Mutating a nanobody against a Chondromyces STAS/SEC14 domain-containing protein

Target sequence: MFLIKVDRIRALVLCTLWGRIELDEMRRFDTEFGDALTCLQGRNIRINADFRGLKPVAPQIAEILRRRQEHALDCGATKIAEVADSEVLSLQLTRIARESGADRITRRFPTDLAARVWLLDDQA

Starting nanobody: QVQLQESGGGLVQAGGSLRLSCAASGSIDSLDGMGWYRQAPGKQREFVAISLGGYTNYAGSVKGRFTISRDNAKNTVYLQMNSLEPEDTAVYYCNVDQWIDNYWGQGTQVTVSA

Backbone model:
């Protein structure tokens, strides 16, 4: 399952993925997230990705995430907050971020509040 | 849904002070973010200050001069602006941040003359 919200005034992309996500649903996520990034291209984009309750992902799903992290960097993203509650998923997310190069702008948080505080901090 | 009422803007000489107020009504919680952004002519809206879950933060350009405070009983946020500079001239917007839903005031003009 997924949800995407775009805050055009603050250039924020808020997404949530949870459960066991299948490839057909992930392709819908891929399209919607790509459109959100394109919509905000050139802005100081900050991304919140809530992965609490997401099961470990298959390689094809991991590749979609990797590619969209590269796309986010190309569009001007400066911060990616990941909210995660699984050690296994956190290891996958760490590898994905290293492969995309997004690891240099990504931080992982156990709670929504910590992530919100970091994303809204305008200190680079 | 949240409704916002801003007040306190105006014209002031450089070095002066102003206090902005923003009262929120509707479905608002003490854990929601309340804060201030500003927009100068020809520029994008920029962050000024936020009060969120007991956390406060400020833009670097206003640290030490501006103080945000919050009265949760009245759902009201304040911005005390001291040592104002002409570069602080902007429309100041109140913001209520309910995570994925955001509410904005109409804005109040602050003008700082040399």
């Amino acid at each position: 399952m997924f949800l995407i919200k775009v805050d055009r005034i603050r250039a924020l992309v808020l997404c949530t993925l949870w459960g066991r996500i299948e490839l057909d649903e992930m392709r819908r996520f891929d399209t919607e997230f790509g459109d959100a990034l394109t919509c905000l291209q050139g802005r100081n984009i900050r991304i919140n990705a809530d992965f609490r309750g997401l099961k470990p992902v298959a390689p094809q799903i991991a590749e979609i995430l990797r590619r969209r992290q590269e796309h986010a960097l190309d569009c001007g993203a400066t911060k990616i907050a990941e909210v995660a509650d699984s050690e296994v998923l956190s290891l996958q997310l760490t590898r994905i971020a290293r492969e995309s190069g997004a690891d240099r702008i990504t931080r992982r948080f156990p709670t929504d509040l910590a992530a919100r505080v970091w994303l809204l901090d305008d200190q680079a | 849904q949240v409704q916002l009422q801003e007040s306190g803007g105006g014209l002031v000489q450089a070095g002066g002070s102003l206090r902005l107020s923003c009262a929120a009504s509707g479905s608002i919680d003490s854990l929601d973010g309340m804060g201030w952004y500003r927009q100068a002519p020809g520029k994008q809206r920029e962050f000024v200050a936020i009060s969120l879950g007991g956390y406060t933060n400020y833009a670097g350009s206003v640290k030490g001069r501006f103080t945000i405070s919050r009265d949760n009983a009245k759902n009201t946020v304040y911005l005390q602006m001291n040592s104002l500079e002409p570069e602080d001239t902007a429309v100041y917007y109140c913001n209520v941040d309910q995570w994925i839903d955001n509410y904005w005031g109409q804005g109040t003009q602050v003008t700082v003359s040399a």

The target site combines a helix (D112, L113, R116, V117, L120), the following loop (D121 to Q123), strand residues K5 and D7, and loop residues I9, R10 and R43. Every structure and outcome here is computed, with nothing measured in a lab. Numbering runs sequentially along each chain, not by an antibody scheme.

Each step mutates the incumbent, the best design so far. Mutated residues belong to the binder, and the residues they touch belong to the target.

1. Q: In CDR2, I50 grazes L120 and Y55 rests on V117. Is it true that I50->V with Y55->L would leave binding unaffected? A: No, predicted binding drops sharply, and no reliable complex emerges. Both side chains shrink, which may leave the helix poorly covered.

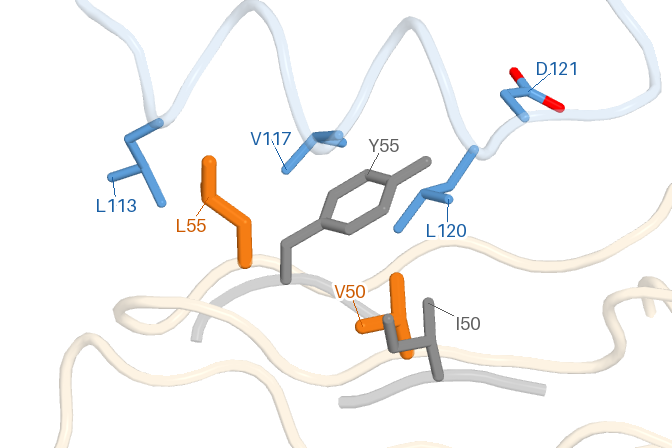
Y55->L and I50->V near V117 and L120, with old side chains gray, new ones orange and target residues blue. Each close-up shows one of several predicted models, with close polar atoms joined by dashes; the text follows the consensus of the predictions, so the two can differ.

2. Q: Y55 contacts V117, N57 brushes D121 and D122, and CDR3's N102 hydrogen-bonds to D7 and R10. Would Y55->L, N57->E and N102->D help or hurt? A: Hurt, badly, in the prediction. The binder's placement becomes uncertain, possibly because two new acids face target aspartates.

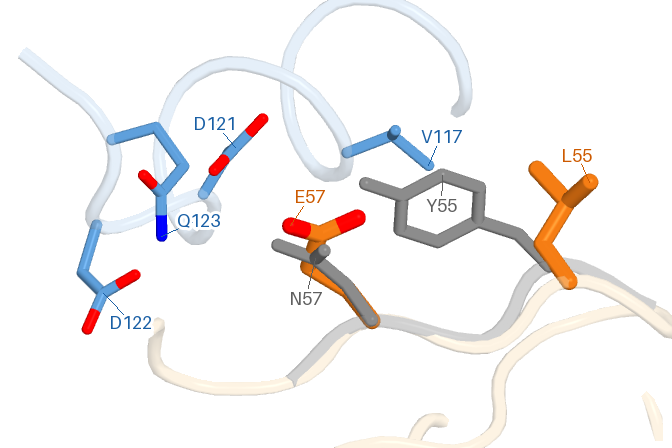
N57->E and Y55->L, overlaid on the earlier pose, near target V117, D121 and D122.

3. Q: CDR2's L52 lies against L113 and R116, Y55 meets V117, and N102 bonds to D7 and R10. With L52->F, Y55->H and N102->E, would the complex be more or less stable? A: Far less stable, as modelled, with no dependable pose. Crowding at the helix or repulsion from D7 could contribute.

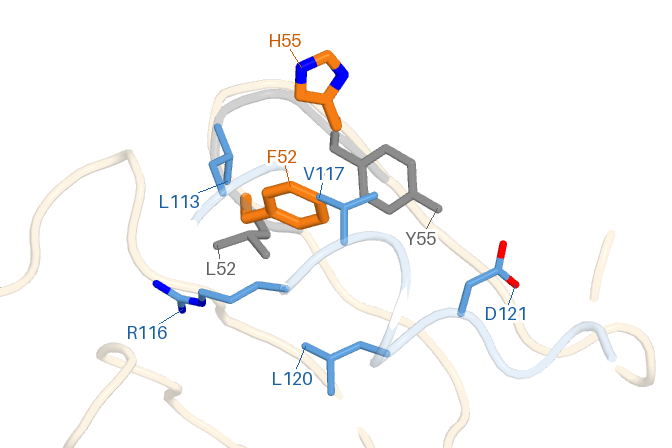
L52->F and Y55->H, overlaid on the earlier pose, near target L113, R116 and V117.

4. Q: CDR2's A59 skims D122, while in CDR3, D97 forms salt bridges with R10 and R116, and I100 leans on K5. Do A59->P, D97->P and I100->M leave binding intact? A: No, they severely impair predicted binding and leave the pose unresolved. Losing both salt bridges is a likely cause, though the prolines may also distort the loops.

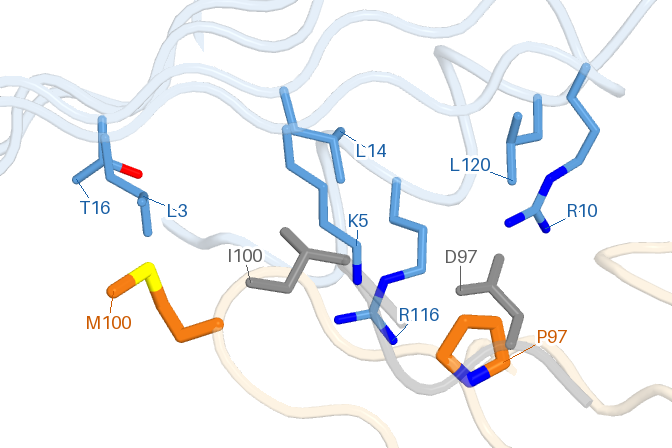
D97->P and I100->M near target K5, R10 and R116.

5. Q: CDR1's G33 just reaches R116, and Y55 covers V117. In what direction, if any, would G33->M with Y55->R move binding? A: Steeply downward, by prediction, with no settled placement. Arginine probably suits the nonpolar valine poorly, and methionine may lack room.

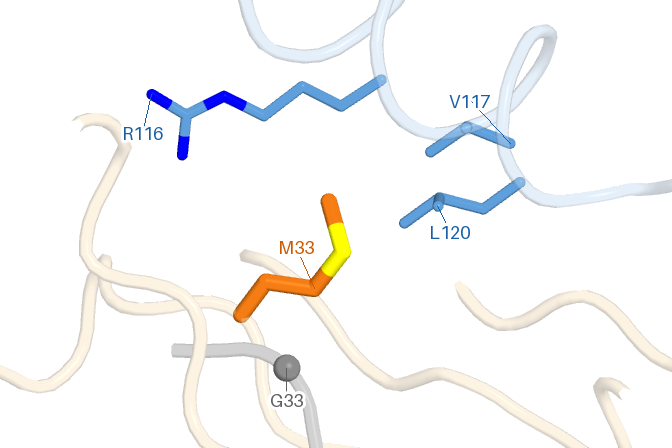
G33->M near target R116, V117 and L120.

6. Q: N57 brushes D121 and D122, CDR3's W99 presses on N48, D112 and R116, and N102 bonds to D7 and R10. Is it true that N57->L, W99->F and N102->Q would leave binding unaffected? A: No, predicted binding rises greatly, and this becomes the incumbent. L57 lies against V117, L120 and D121. F99 contacts D112, L113 and R116, with a backbone hydrogen bond to R116. Q102 bonds to R10, and binder I100 gains contact with L3. Better nonpolar coverage of the helix may explain the gain, but no single mutation can be credited.

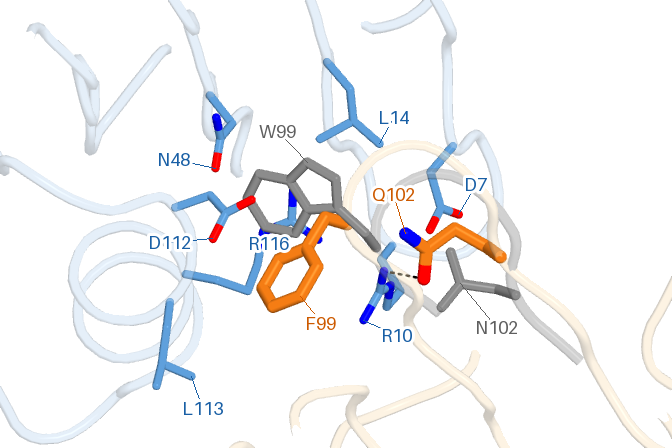
W99->F and N102->Q near target D7, R10, L113 and R116.

7. Q: L57 contacts V117, L120 and D121, and A59 skims D122. Would L57->N with A59->Y help or hurt? A: Hurt, heavily, as computed, leaving no trustworthy pose. The reversion may give up useful packing, or tyrosine may crowd the target loop.

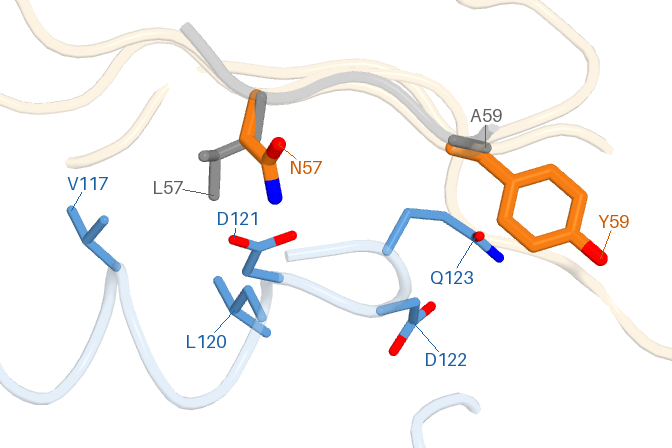
L57->N and A59->Y near target V117, L120, D121 and D122.

8. Q: I50 now rests on L120, and F99 on D112, L113 and R116. With I50->V and F99->L, would the complex be more or less stable? A: Much less stable, in the prediction. V50 hardly reaches L120, and L99 trades the helix contacts and backbone bond for L14. Binder I100 gains a backbone bond to K5 but loses L14, and binder L57 loses D121. The hold on the helix appears to loosen.

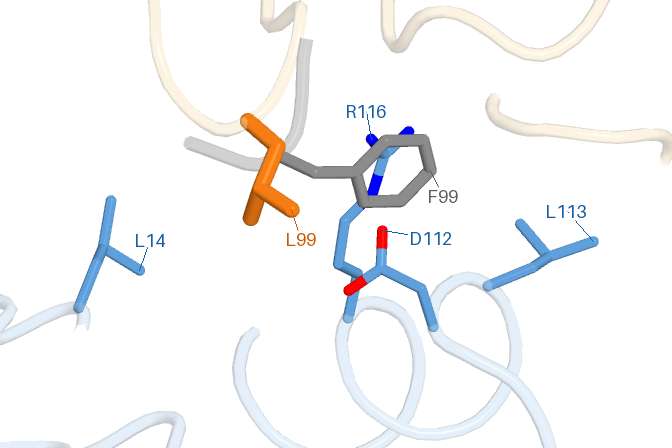
F99->L near target L14, D112, L113 and R116.

9. Q: CDR1's L31 grazes L113, Y55 covers L113 and V117, and CDR3's N95 brushes R10. Do L31->I, Y55->R and N95->A leave binding intact? A: No, predicted binding falls steeply and the pose is uncertain. As in step 5, a charge facing nonpolar residues is a plausible cause.

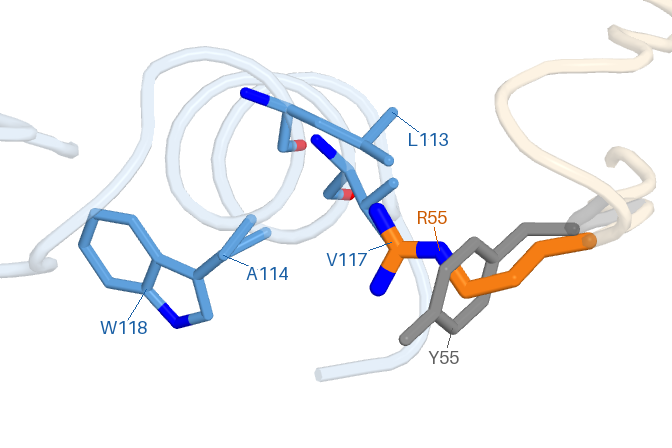
Y55->R, overlaid on the earlier pose, near target L113 and V117.

10. Q: I100 sits against L3, K5 and L14. In what direction, if any, would I100->S move binding? A: Upward, as modelled, and serine joins the incumbent. S100 gives up that packing and makes a backbone hydrogen bond to K5. A small polar residue may let the loop settle against the strand.

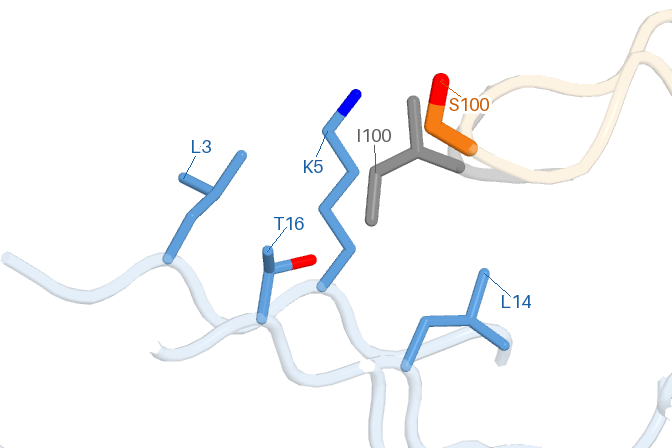
I100->S near target L3, K5 and L14.

11. Q: A59 skims D122, while Q102 now lies against D7 and bonds to both D7 and R10. Is it true that A59->I with Q102->R would leave binding unaffected? A: No, predicted binding drops greatly, with no clear placement. Arginine could pair with D7 but may be repelled by R10, and isoleucine may be too bulky.

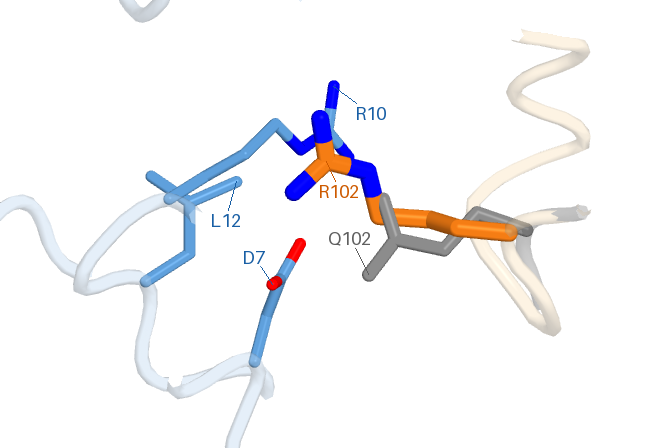
Q102->R, overlaid on the earlier pose, near target D7 and R10.

12. Q: G33 now has no consistent target contact. Would G33->I help or hurt? A: Hurt, severely, by prediction, and no reliable complex forms. A branched side chain probably lacks room in these surroundings.

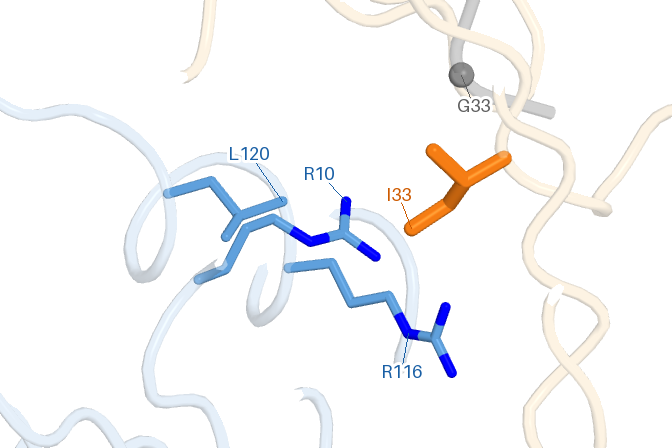
G33->I near target R10, R116 and L120.

13. Q: G33 lacks a steady partner, and L52 contacts L113, R116 and V117. With G33->I and L52->V, would the complex be more or less stable? A: More stable, as computed, and both are carried forward. I33 meets L113 and R116, while V52 keeps only L113. Binder G60 gains a backbone bond to D122, though binder L57 loses V117 and L120. Since G33->I alone fares badly, shortening residue 52 probably makes room for the isoleucine.

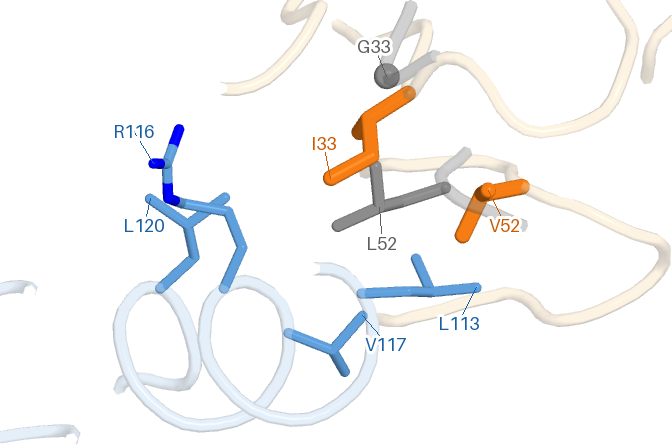
L52->V and G33->I near target L113, R116 and V117.

14. Q: CDR2's Y58 grazes D122, and F99 holds D112, L113 and R116. Do Y58->W and F99->Y leave binding intact? A: No, they greatly impair predicted binding, leaving the pose in doubt. The added hydroxyl may be hard to bury, or tryptophan may disturb CDR2.

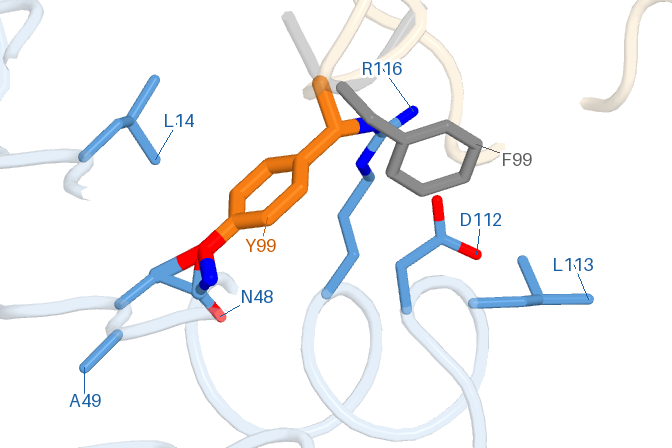
F99->Y near target D112, L113 and R116.

15. Q: Y55 rests on V117, and N95 brushes R10. In what direction, if any, would Y55->F with N95->D move binding? A: Far downward, in the prediction, with no dependable pose. The contacts do not explain this, since the ring remains and an acid near R10 looks reasonable.

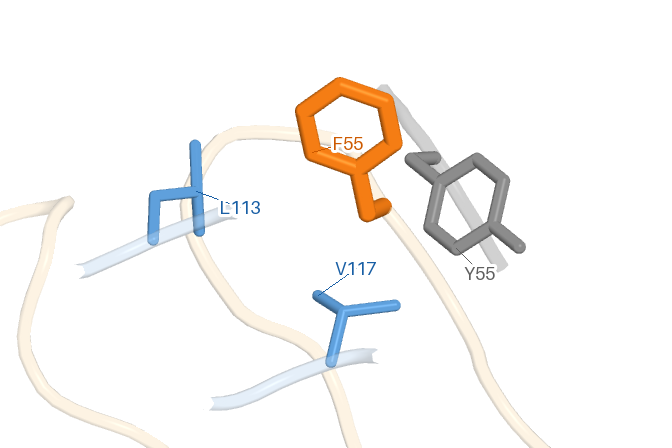
Y55->F near target L113 and V117.

16. Q: I50 lightly touches V117 and L120, and F99 holds D112, L113 and R116. Is it true that I50->N with F99->Y would leave binding unaffected? A: No, predicted binding drops sharply and placement is unreliable. Tyrosine is again suspect, but a polar asparagine facing nonpolar residues could also be responsible.

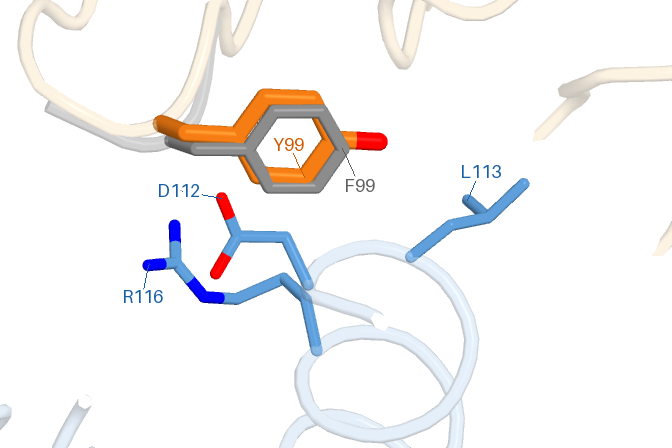
F99->Y, overlaid on the earlier pose, near target D112, L113 and R116.

17. Q: I50 still grazes V117 and L120, and F99 still holds D112, L113 and R116. Would I50->L with F99->I help or hurt? A: Help, as modelled, giving a new incumbent. L50 settles onto L120, and I99 keeps all three partners and the backbone bond to R116. Leucine may reach the helix better, and position 99 evidently needs no ring, though neither mutation is tested alone.

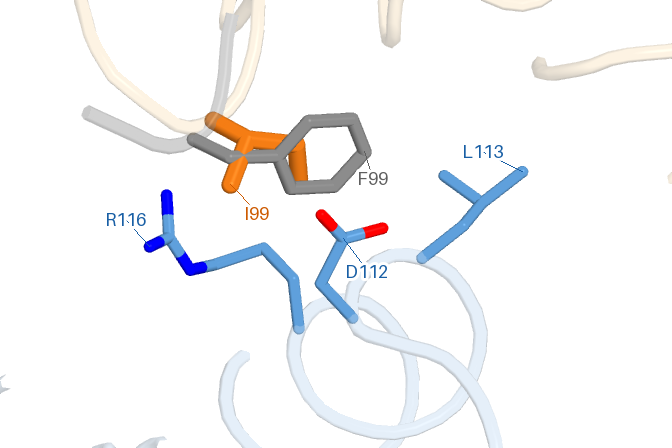
F99->I near target D112, L113 and R116.

The best design overall comes from step 17 and carries G33->I, I50->L, L52->V, N57->L, W99->I, I100->S and N102->Q. Its interface is confidently modelled, and its predicted binding is far better than the starting nanobody's.

Final sequence: QVQLQESGGGLVQAGGSLRLSCAASGSIDSLDIMGWYRQAPGKQREFVALSVGGYTLYAGSVKGRFTISRDNAKNTVYLQMNSLEPEDTAVYYCNVDQISDQYWGQGTQVTVSA

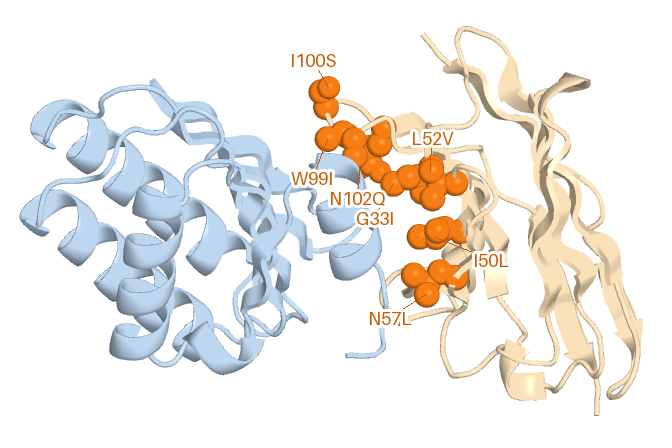
The final complex, with the target pale blue, the binder pale orange and side chains that differ from the start as orange spheres.

The predictions favor a fitted nonpolar surface against the target helix: binder I33 and I99 on L113 and R116, V52 on L113, Y55 on V117, and L50 on L120. Sizes appear coupled, since isoleucine at 33 helps only alongside the smaller residue at 52.

Around this patch, they favor an acid at binder 97 bridging R10 and R116, a neutral amide at 102 bonding to D7, and a small serine at 100 beside K5. Binder L57 and G60 meet D121 and D122, respectively, while framework Y37, Q44, R45 and W104 cover target I9, R10 and R43.

They disfavor designs that replace binder Y55 or D97, put a charge at 102, replace A59, shrink residue 50, or place tyrosine or leucine at 99. Each of those changes comes with other mutations, so these cautions remain inferences.